Student: The target is the TfoX N-terminal domain-containing protein from Rubellimicrobium mesophilum.

Target sequence: MDLAMRDRDLEQRLRADLTTRDGITETTMFGSLAFLLRGNLLACASHEGLLARLGRGNEGWALALPGVTTPMSGTRSMKGWVRLPPGLAADPALRARVLDAATAFVASLPPK

Starting nanobody sequence: EVQLVESGGGLVQAGGSLRLSCVASGINIEFSFMAWYRQPPGNERDWVATIIDDDTDYADSVKGRFTVSRDNAKNTLYLQMNSLEPEDTATYYCWDFKIDIWGQGTLVTVSS

The two are predicted to dock like this:
Amino acid sequence: MDLAMRDRDLEQRLRADLTTRDGITETTMFGSLAFLLRGNLLACASHEGLLARLGRGNEGWALALPGVTTPMSGTRSMKGWVRLPPGLAADPALRARVLDAATAFVASLPPK
Amino acid sequence: EVQLVESGGGLVQAGGSLRLSCVASGINIEFSFMAWYRQPPGNERDWVATIIDDDTDYADSVKGRFTVSRDNAKNTLYLQMNSLEPEDTATYYCWDFKIDIWGQGTLVTVSS
């Protein structure tokens, strides 16, 4: 049984922010909505907020903001990723800044 | 129902190689955040490797010897283990971040 918790409002906000960018596609992954840039994972939306792939060494400015955290994979931090809780992810200026940084990093990766 | 099933364990001589498999059902693992852990007999469970999209990370003790990979067509996670040492003896588990479930494990015994 897949009981993944979706956040439809956040998904719609991410679509609005991202659909005008070249190479963006969507897929459902592990019960969340994920956005890909030329086949590489860019960001995920779920009930717990926005996960964004800033790249290793590029996440420091975001992590300095109150409430922004490094997501965990079991006992290990997910280096290069940040999580914005729903309240922060609702802020359009912050969300755009995070998505722009994620886009810049993921665009540097080989397309798939 | 979501399941992770490990296989491929067994008895192998030091210096040998073994490939573990983790077959997932009930979820698509293509972009899942997944990891391998191991539990030596009588000891705590240790992190071995993580894979997120194409980004991998390894414990220092296995770096250069173990490779984690994914075959999306078979919905299967792999751990290729080369240059095995007696201290690699453990039950190996795969793990999925979003669902937070473990497989049943597969025993690897490395004899000298």

All structures and binding outcomes here are computed predictions rather than measurements.

Numbering each chain sequentially, is it favourable or unfavourable to combine E to R at position 30, in the binder's CDR1, with K to G at position 98, in CDR3?

Tutor: Unfavourable, by prediction, so the starting design remains the parent sequence. Binder E30 has no stable contact, while K98 rests against target F30. The variant cannot be placed confidently. Glycine removes that packing and may loosen the loop, but either substitution could be responsible.

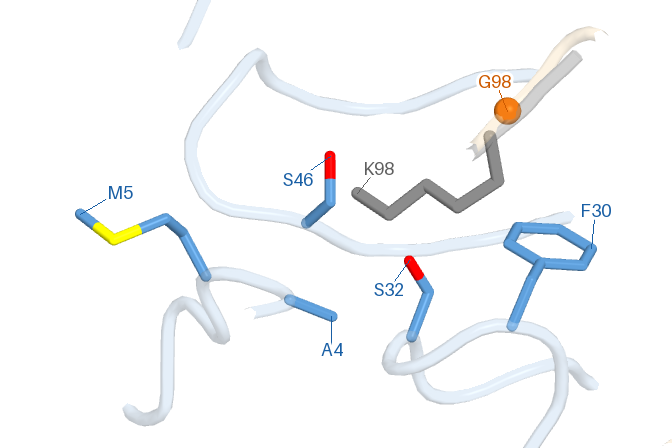
K to G at position 98, overlaid on the parent pose near target F30, S32 and S46, with the old side chain gray, the new one orange and target residues blue. Only one of the repeated predictions is pictured each time, with dashes for its possible hydrogen bonds; the text follows the consensus of the predictions, so the two can differ.

Student: If I to N at position 52, in CDR2, were the only difference from the parent sequence, would binding stay the same?

Tutor: No, it is predicted to decrease. Binder I52 sits against target M78 and W81, and with asparagine no reliable pose emerges. A polar amide probably suits these greasy side chains poorly.

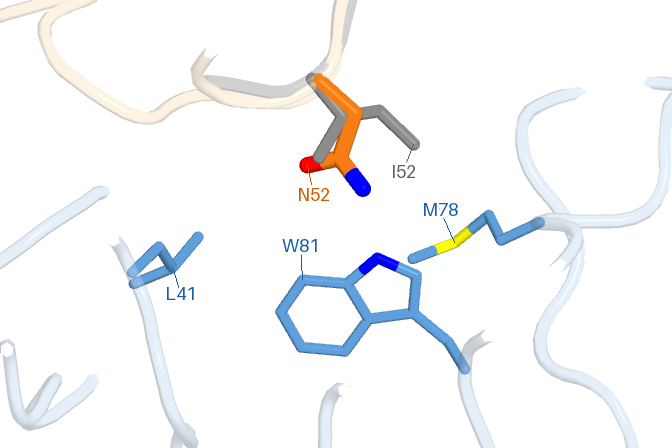
I to N at position 52, overlaid on the parent pose near target L41, M78 and W81.

Student: Can a variant with D to N at position 55, also in CDR2, out-bind the parent sequence?

Tutor: No, it falls short in the prediction. Binder D55 forms a salt bridge with target R56, whereas the variant's placement is uncertain. Asparagine keeps the shape but loses the charge, which suggests that the charge matters.

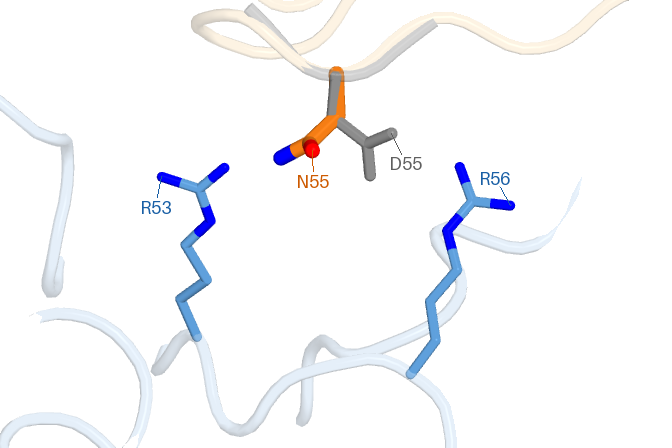
D to N at position 55, overlaid on the parent pose near target R53 and R56.

Student: Would I to A at position 99, in CDR3, leave the binder binding any differently?

Tutor: Yes, more strongly in the model, and this variant becomes the parent sequence. Binder I99 has no lasting contact, but alanine packs against target F30. Binder V2 also reaches that ring, and binder K98 gains a hydrogen bond to target S32. The smaller side chain may let the loop settle closer.

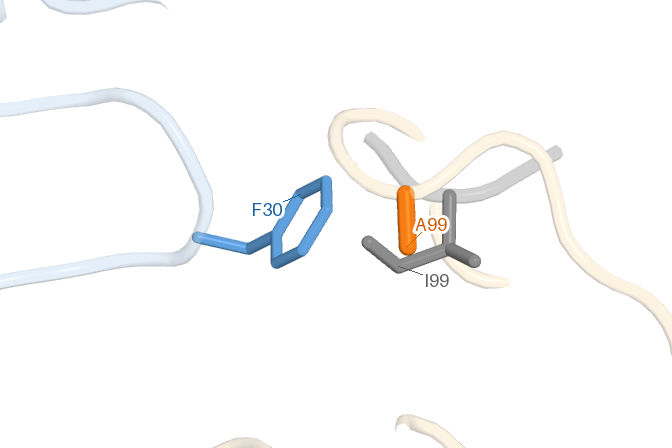
I to A at position 99, beside target F30.

Student: Does F to R at position 97, in CDR3, reduce the binder's hold on the target?

Tutor: No, the predicted hold becomes much firmer, and the substitution is carried forward. Phenylalanine lies against target M72 and M78. Arginine instead makes a salt bridge with target E48 and a hydrogen bond to the M72 backbone. These apparently outweigh both the nearby positive charge of target R83 and the loss of binder K98's bond to target S32.

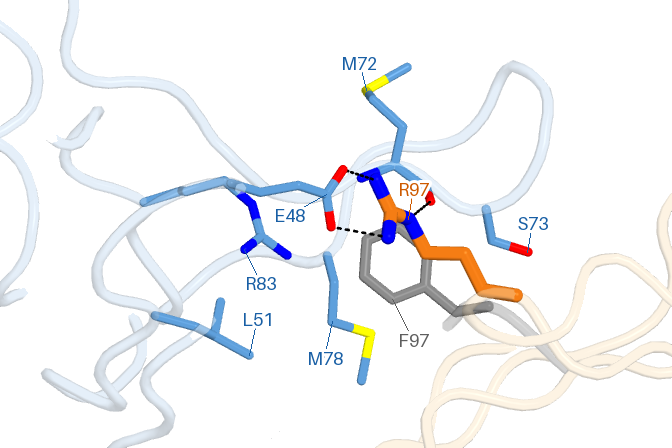
F to R at position 97, with target E48, M72, M78 and R83.

Student: In CDR1, is F to I at position 31 together with F to W at position 33 favourable or unfavourable?

Tutor: Favourable, as computed, and both join the parent sequence. Binder F31 touches target T27, L36 and L41, while isoleucine touches M29 and L36, staying on a hydrophobic strand surface. Binder F33 meets target P71, M72 and S73, and tryptophan keeps only P71. Elsewhere, binder W47 gains packing on target S73 and G74, and binder D55 on target W81. The gain may be partly indirect, and neither substitution can take the credit alone.

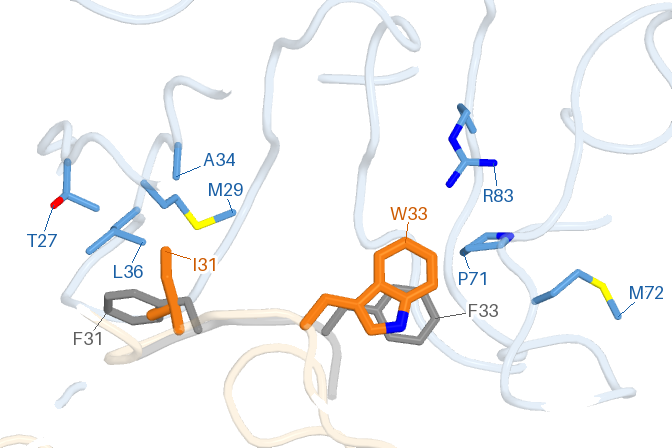
F to I at position 31 and F to W at position 33, with target T27, M29, L36, P71 and M72.

Student: With I to Y at position 31 and T to R at position 50, in CDR2, would binding stay the same?

Tutor: No, it is expected to drop sharply. In the parent sequence, I31 packs against target M29 and L36, and T50 touches and hydrogen-bonds to target S73. The variant finds no convincing pose. Both new side chains are larger, so crowding at either site is plausible.

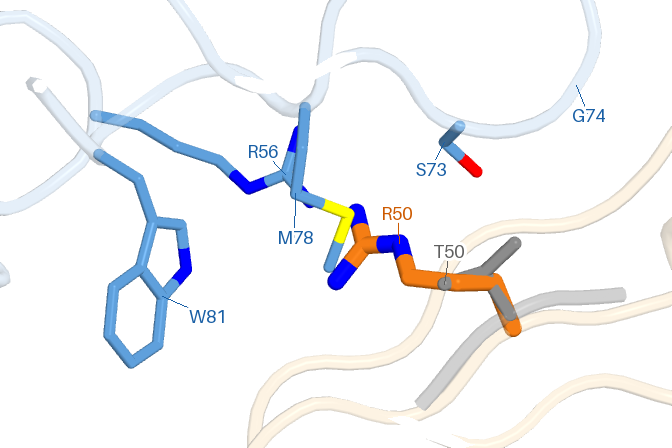
T to R at position 50, overlaid on the parent pose near target S73, G74 and M78.

Student: Can a variant with D to N at position 54 and A to Y at position 59, both in CDR2, out-bind the parent sequence?

Tutor: No, its predicted binding falls far short. Binder D54 pairs with target K112, and binder A59 only grazes target R76. No dependable pose remains. Losing the salt bridge could explain this, as could forcing a large ring into alanine's place.

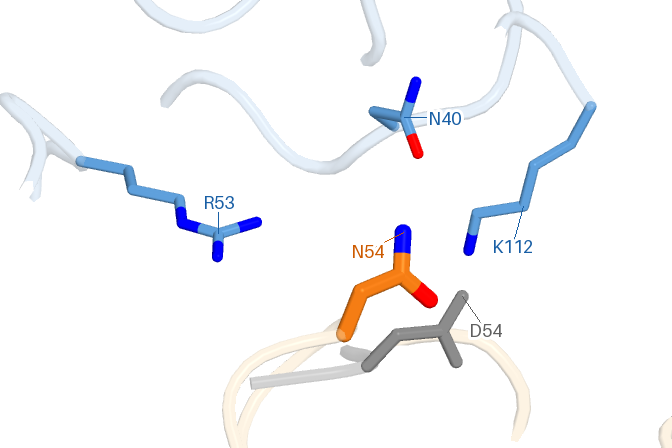
D to N at position 54, overlaid on the parent pose near target N40, R53 and K112.

Student: Would T to S at position 50 with D to K at position 57, in CDR2, change binding?

Tutor: Yes, it is modelled as much weaker, with no trustworthy pose. Binder T50 contacts target S73, while binder D57 bridges to target R76 and rests on M78. Serine keeps the hydroxyl but loses a methyl, and lysine brings positive charge toward an arginine. The charge reversal seems the likelier cause, though it is not isolated.

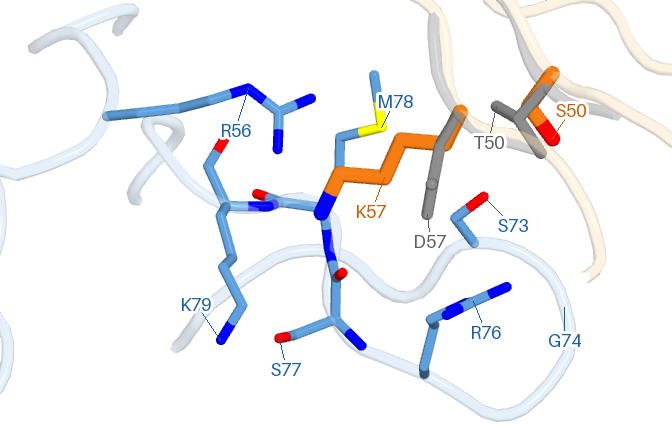
D to K at position 57 and T to S at position 50, overlaid on the parent pose near target S73, R76 and M78.

Student: Does I to R at position 31 loosen the hold?

Tutor: Yes, the predicted hold is greatly reduced. Isoleucine lies against target M29 and L36, and the arginine variant cannot be positioned with confidence. That hydrophobic patch probably offers little to compensate for burying a charge.

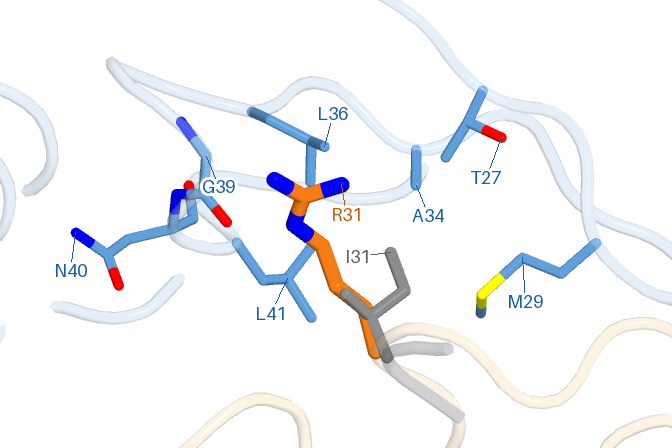
I to R at position 31, overlaid on the parent pose near target M29, L36 and L41.

Student: Is W to F at position 33 with R to M at position 97 favourable or unfavourable?

Tutor: Strongly unfavourable, by prediction. The pose shifts, and binder residue 33 moves from target P71 to M29, L41, C44, M78 and W81. Methionine touches target S73 and M78 but cannot replace arginine's salt bridge to E48. Binder Y37 gains hydrogen bonds to target T75, while binder I31 loses target L36 and binder W47 loses S73 and G74. New contacts need not mean a better design.

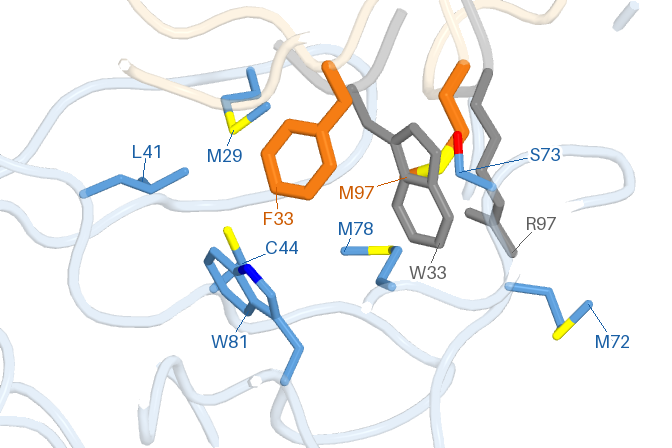
W to F at position 33 and R to M at position 97, with target M29, L41, S73, M78 and W81.

Student: If S to G at position 32, in CDR1, and R to T at position 97 were the only differences, would binding stay the same?

Tutor: No, computed binding decreases. Binder residue 32 just brushes target M29 either way. Threonine packs against target S73, but the bridge to E48 is gone. Contacts around S73 also rearrange, with binder W33 and W95 gaining them while W47 and T50 lose theirs. The missing salt bridge is a reasonable suspect, though glycine may contribute.

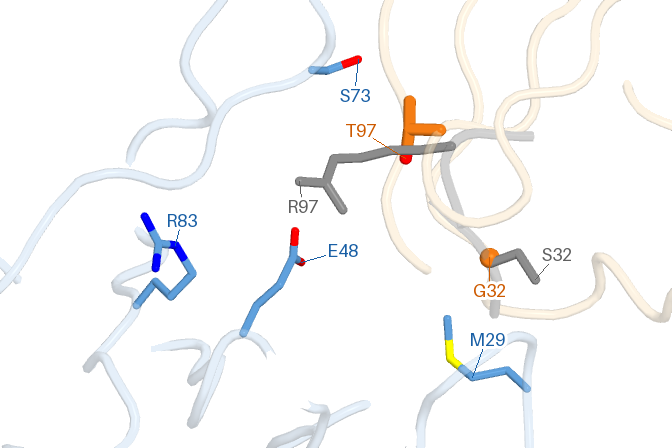
R to T at position 97 and S to G at position 32, with target M29, E48, S73 and R83.

Student: Can a variant with I to L at position 52 and K to N at position 98 out-bind the parent sequence?

Tutor: Yes, it is predicted to, and it becomes the new parent sequence. Leucine keeps isoleucine's contacts with target M78 and W81 and adds L41. Asparagine gives up the hydrogen bond to target S46 and salt bridge to E48 that lysine has by now, but stays against target F30 and hydrogen-bonds to its backbone. Binder I31 gains target T27 and L41, and binder W33 gains M72, while binder W47 and T50 lose contacts at S73. Better hydrophobic fit may help, but the two substitutions cannot be separated.

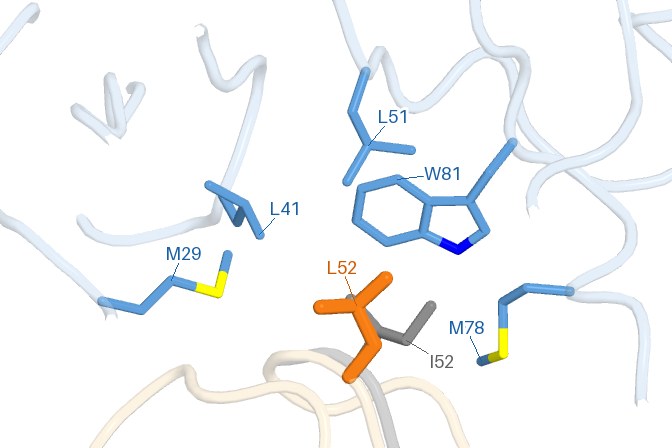
I to L at position 52, with target L41, M78 and W81.

Student: Would A to P at position 99 make any difference to binding?

Tutor: Yes, the model has it binding more weakly. Both residues pack against target F30, so the local contact does not explain it. Binder I31 loses target T27 and L41, perhaps because proline's rigid backbone alters how the binder sits.

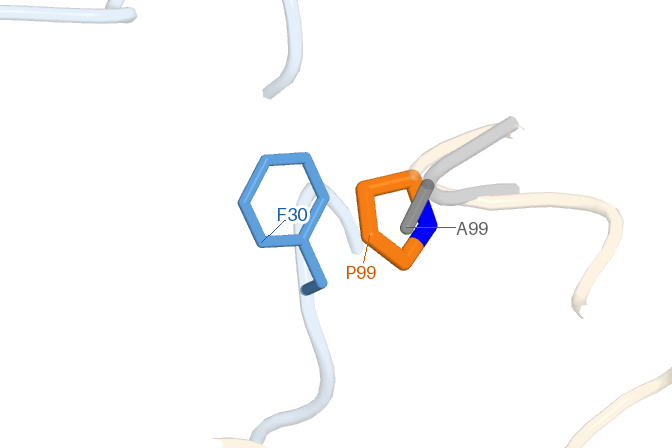
A to P at position 99, beside target F30.

Student: Does I to S at position 27, in CDR1, with D to E at position 53, in CDR2, reduce the hold?

Tutor: Yes, the expected hold is far weaker. Binder I27 skims target F30, and serine makes no persistent contact. Glutamate keeps aspartate's packing and backbone hydrogen bond at target L41 and its salt bridge to K112, adding contact with target R53 and W81. However, binder I31 loses target T27, L52 loses L41, and D55 loses packing on R53, while binder R70 comes near the like-charged K112. The longer acid may displace its neighbours, or serine may unsettle CDR1.

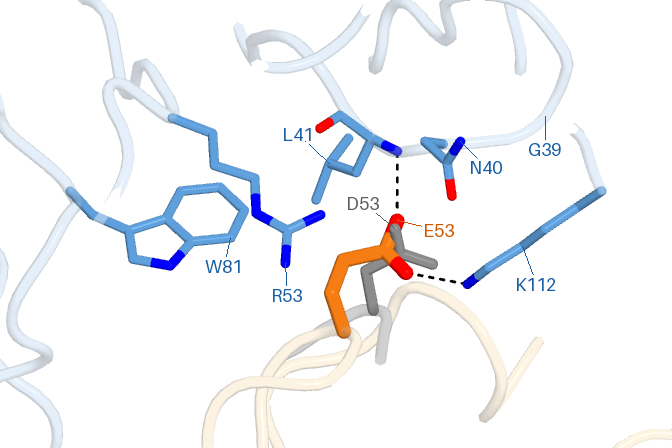
D to E at position 53, with target L41, R53, W81 and K112.

Student: Is W to G at position 33 favourable or unfavourable?

Tutor: Very unfavourable in the prediction. In the current parent sequence, tryptophan spans target L51, P71, M72, S73 and M78, whereas glycine hardly reaches M72. Binder T50 picks up M72 and M78, and binder Y37 meets target T75, but binder I31 and W95 lose contacts. Removing the ring probably leaves a gap that neighbours cannot fill.

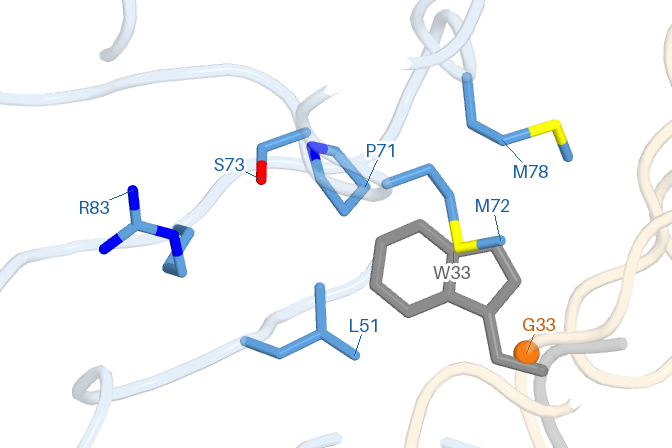
W to G at position 33, with target L51, P71, M72, S73 and M78.

Student: With L to W at position 52 and R to Y at position 97, would binding stay the same?

Tutor: No, predicted binding falls steeply, and no credible pose is found. Binder L52 fits against target L41, M78 and W81, where tryptophan may be too bulky. Binder R97 engages target E48, S73 and the M72 backbone, and tyrosine lacks its charge. Either could account for the loss.

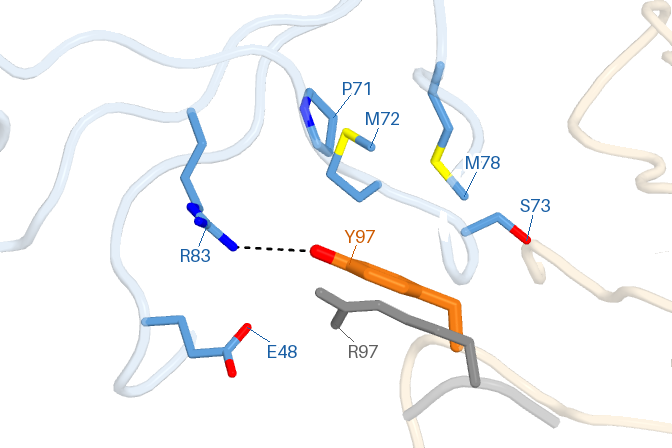
R to Y at position 97, overlaid on the parent pose near target E48, M72, S73 and R83.

Student: Can a variant with D to L at position 55 out-bind the parent sequence?

Tutor: No, it is computed to fall far short. Binder D55 now bridges to target R53 and R56, hydrogen-bonds to W81, and packs against R53 and M78. Leucine keeps only the packing on R53. The backbone of binder T56 also loses its hydrogen bond to target R56, and a new bridge from binder D57 to target R76 does not compensate. As with asparagine, the missing negative charge is the likely cause.

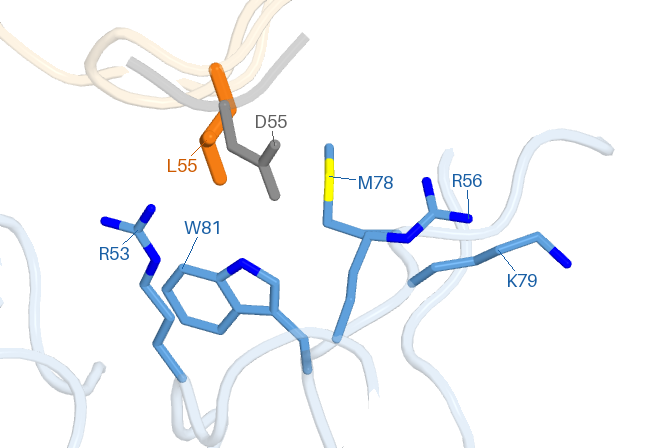
D to L at position 55, with target R53, R56, M78 and W81.

Student: Which design is best overall?

Tutor: The one carrying I31, W33, L52, R97, N98 and A99 in place of the starting residues. It has a confidently modelled interface and is predicted to bind far better than the starting design.

Final sequence: EVQLVESGGGLVQAGGSLRLSCVASGINIEISWMAWYRQPPGNERDWVATILDDDTDYADSVKGRFTVSRDNAKNTLYLQMNSLEPEDTATYYCWDRNADIWGQGTLVTVSS

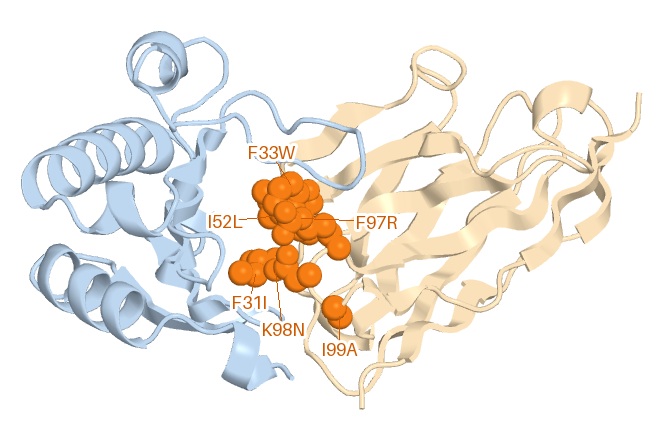
The whole final complex, with the target pale blue, the binder pale orange and the side chains that differ from the start as orange spheres.

Student: What does this target want from a binder?

Tutor: The predictions favor a hydrophobic centre with well-matched charges around it. The centre has binder I31 on target T27, L36 and L41, a large aromatic at binder position 33 against target L51, the P71 to S73 loop and M78, and a medium aliphatic residue at binder position 52 against target L41, M78 and W81.

Around it, they favor aspartates at binder positions 53 to 55 facing target R53, R56 and K112, with the clearest evidence at 55. Arginine at binder position 97, reaching target E48 and the M72 backbone, gives the largest predicted gain. Binder N98 and a small A99 cover target F30.

In the binder, they argue against arginine at 31, glycine at 33, asparagine at 52, neutral residues at 55 and proline at 99. Replacing R97, reversing the charge at 57 and adding bulk at 50, 52 or 59 also look risky, though that evidence comes from paired substitutions.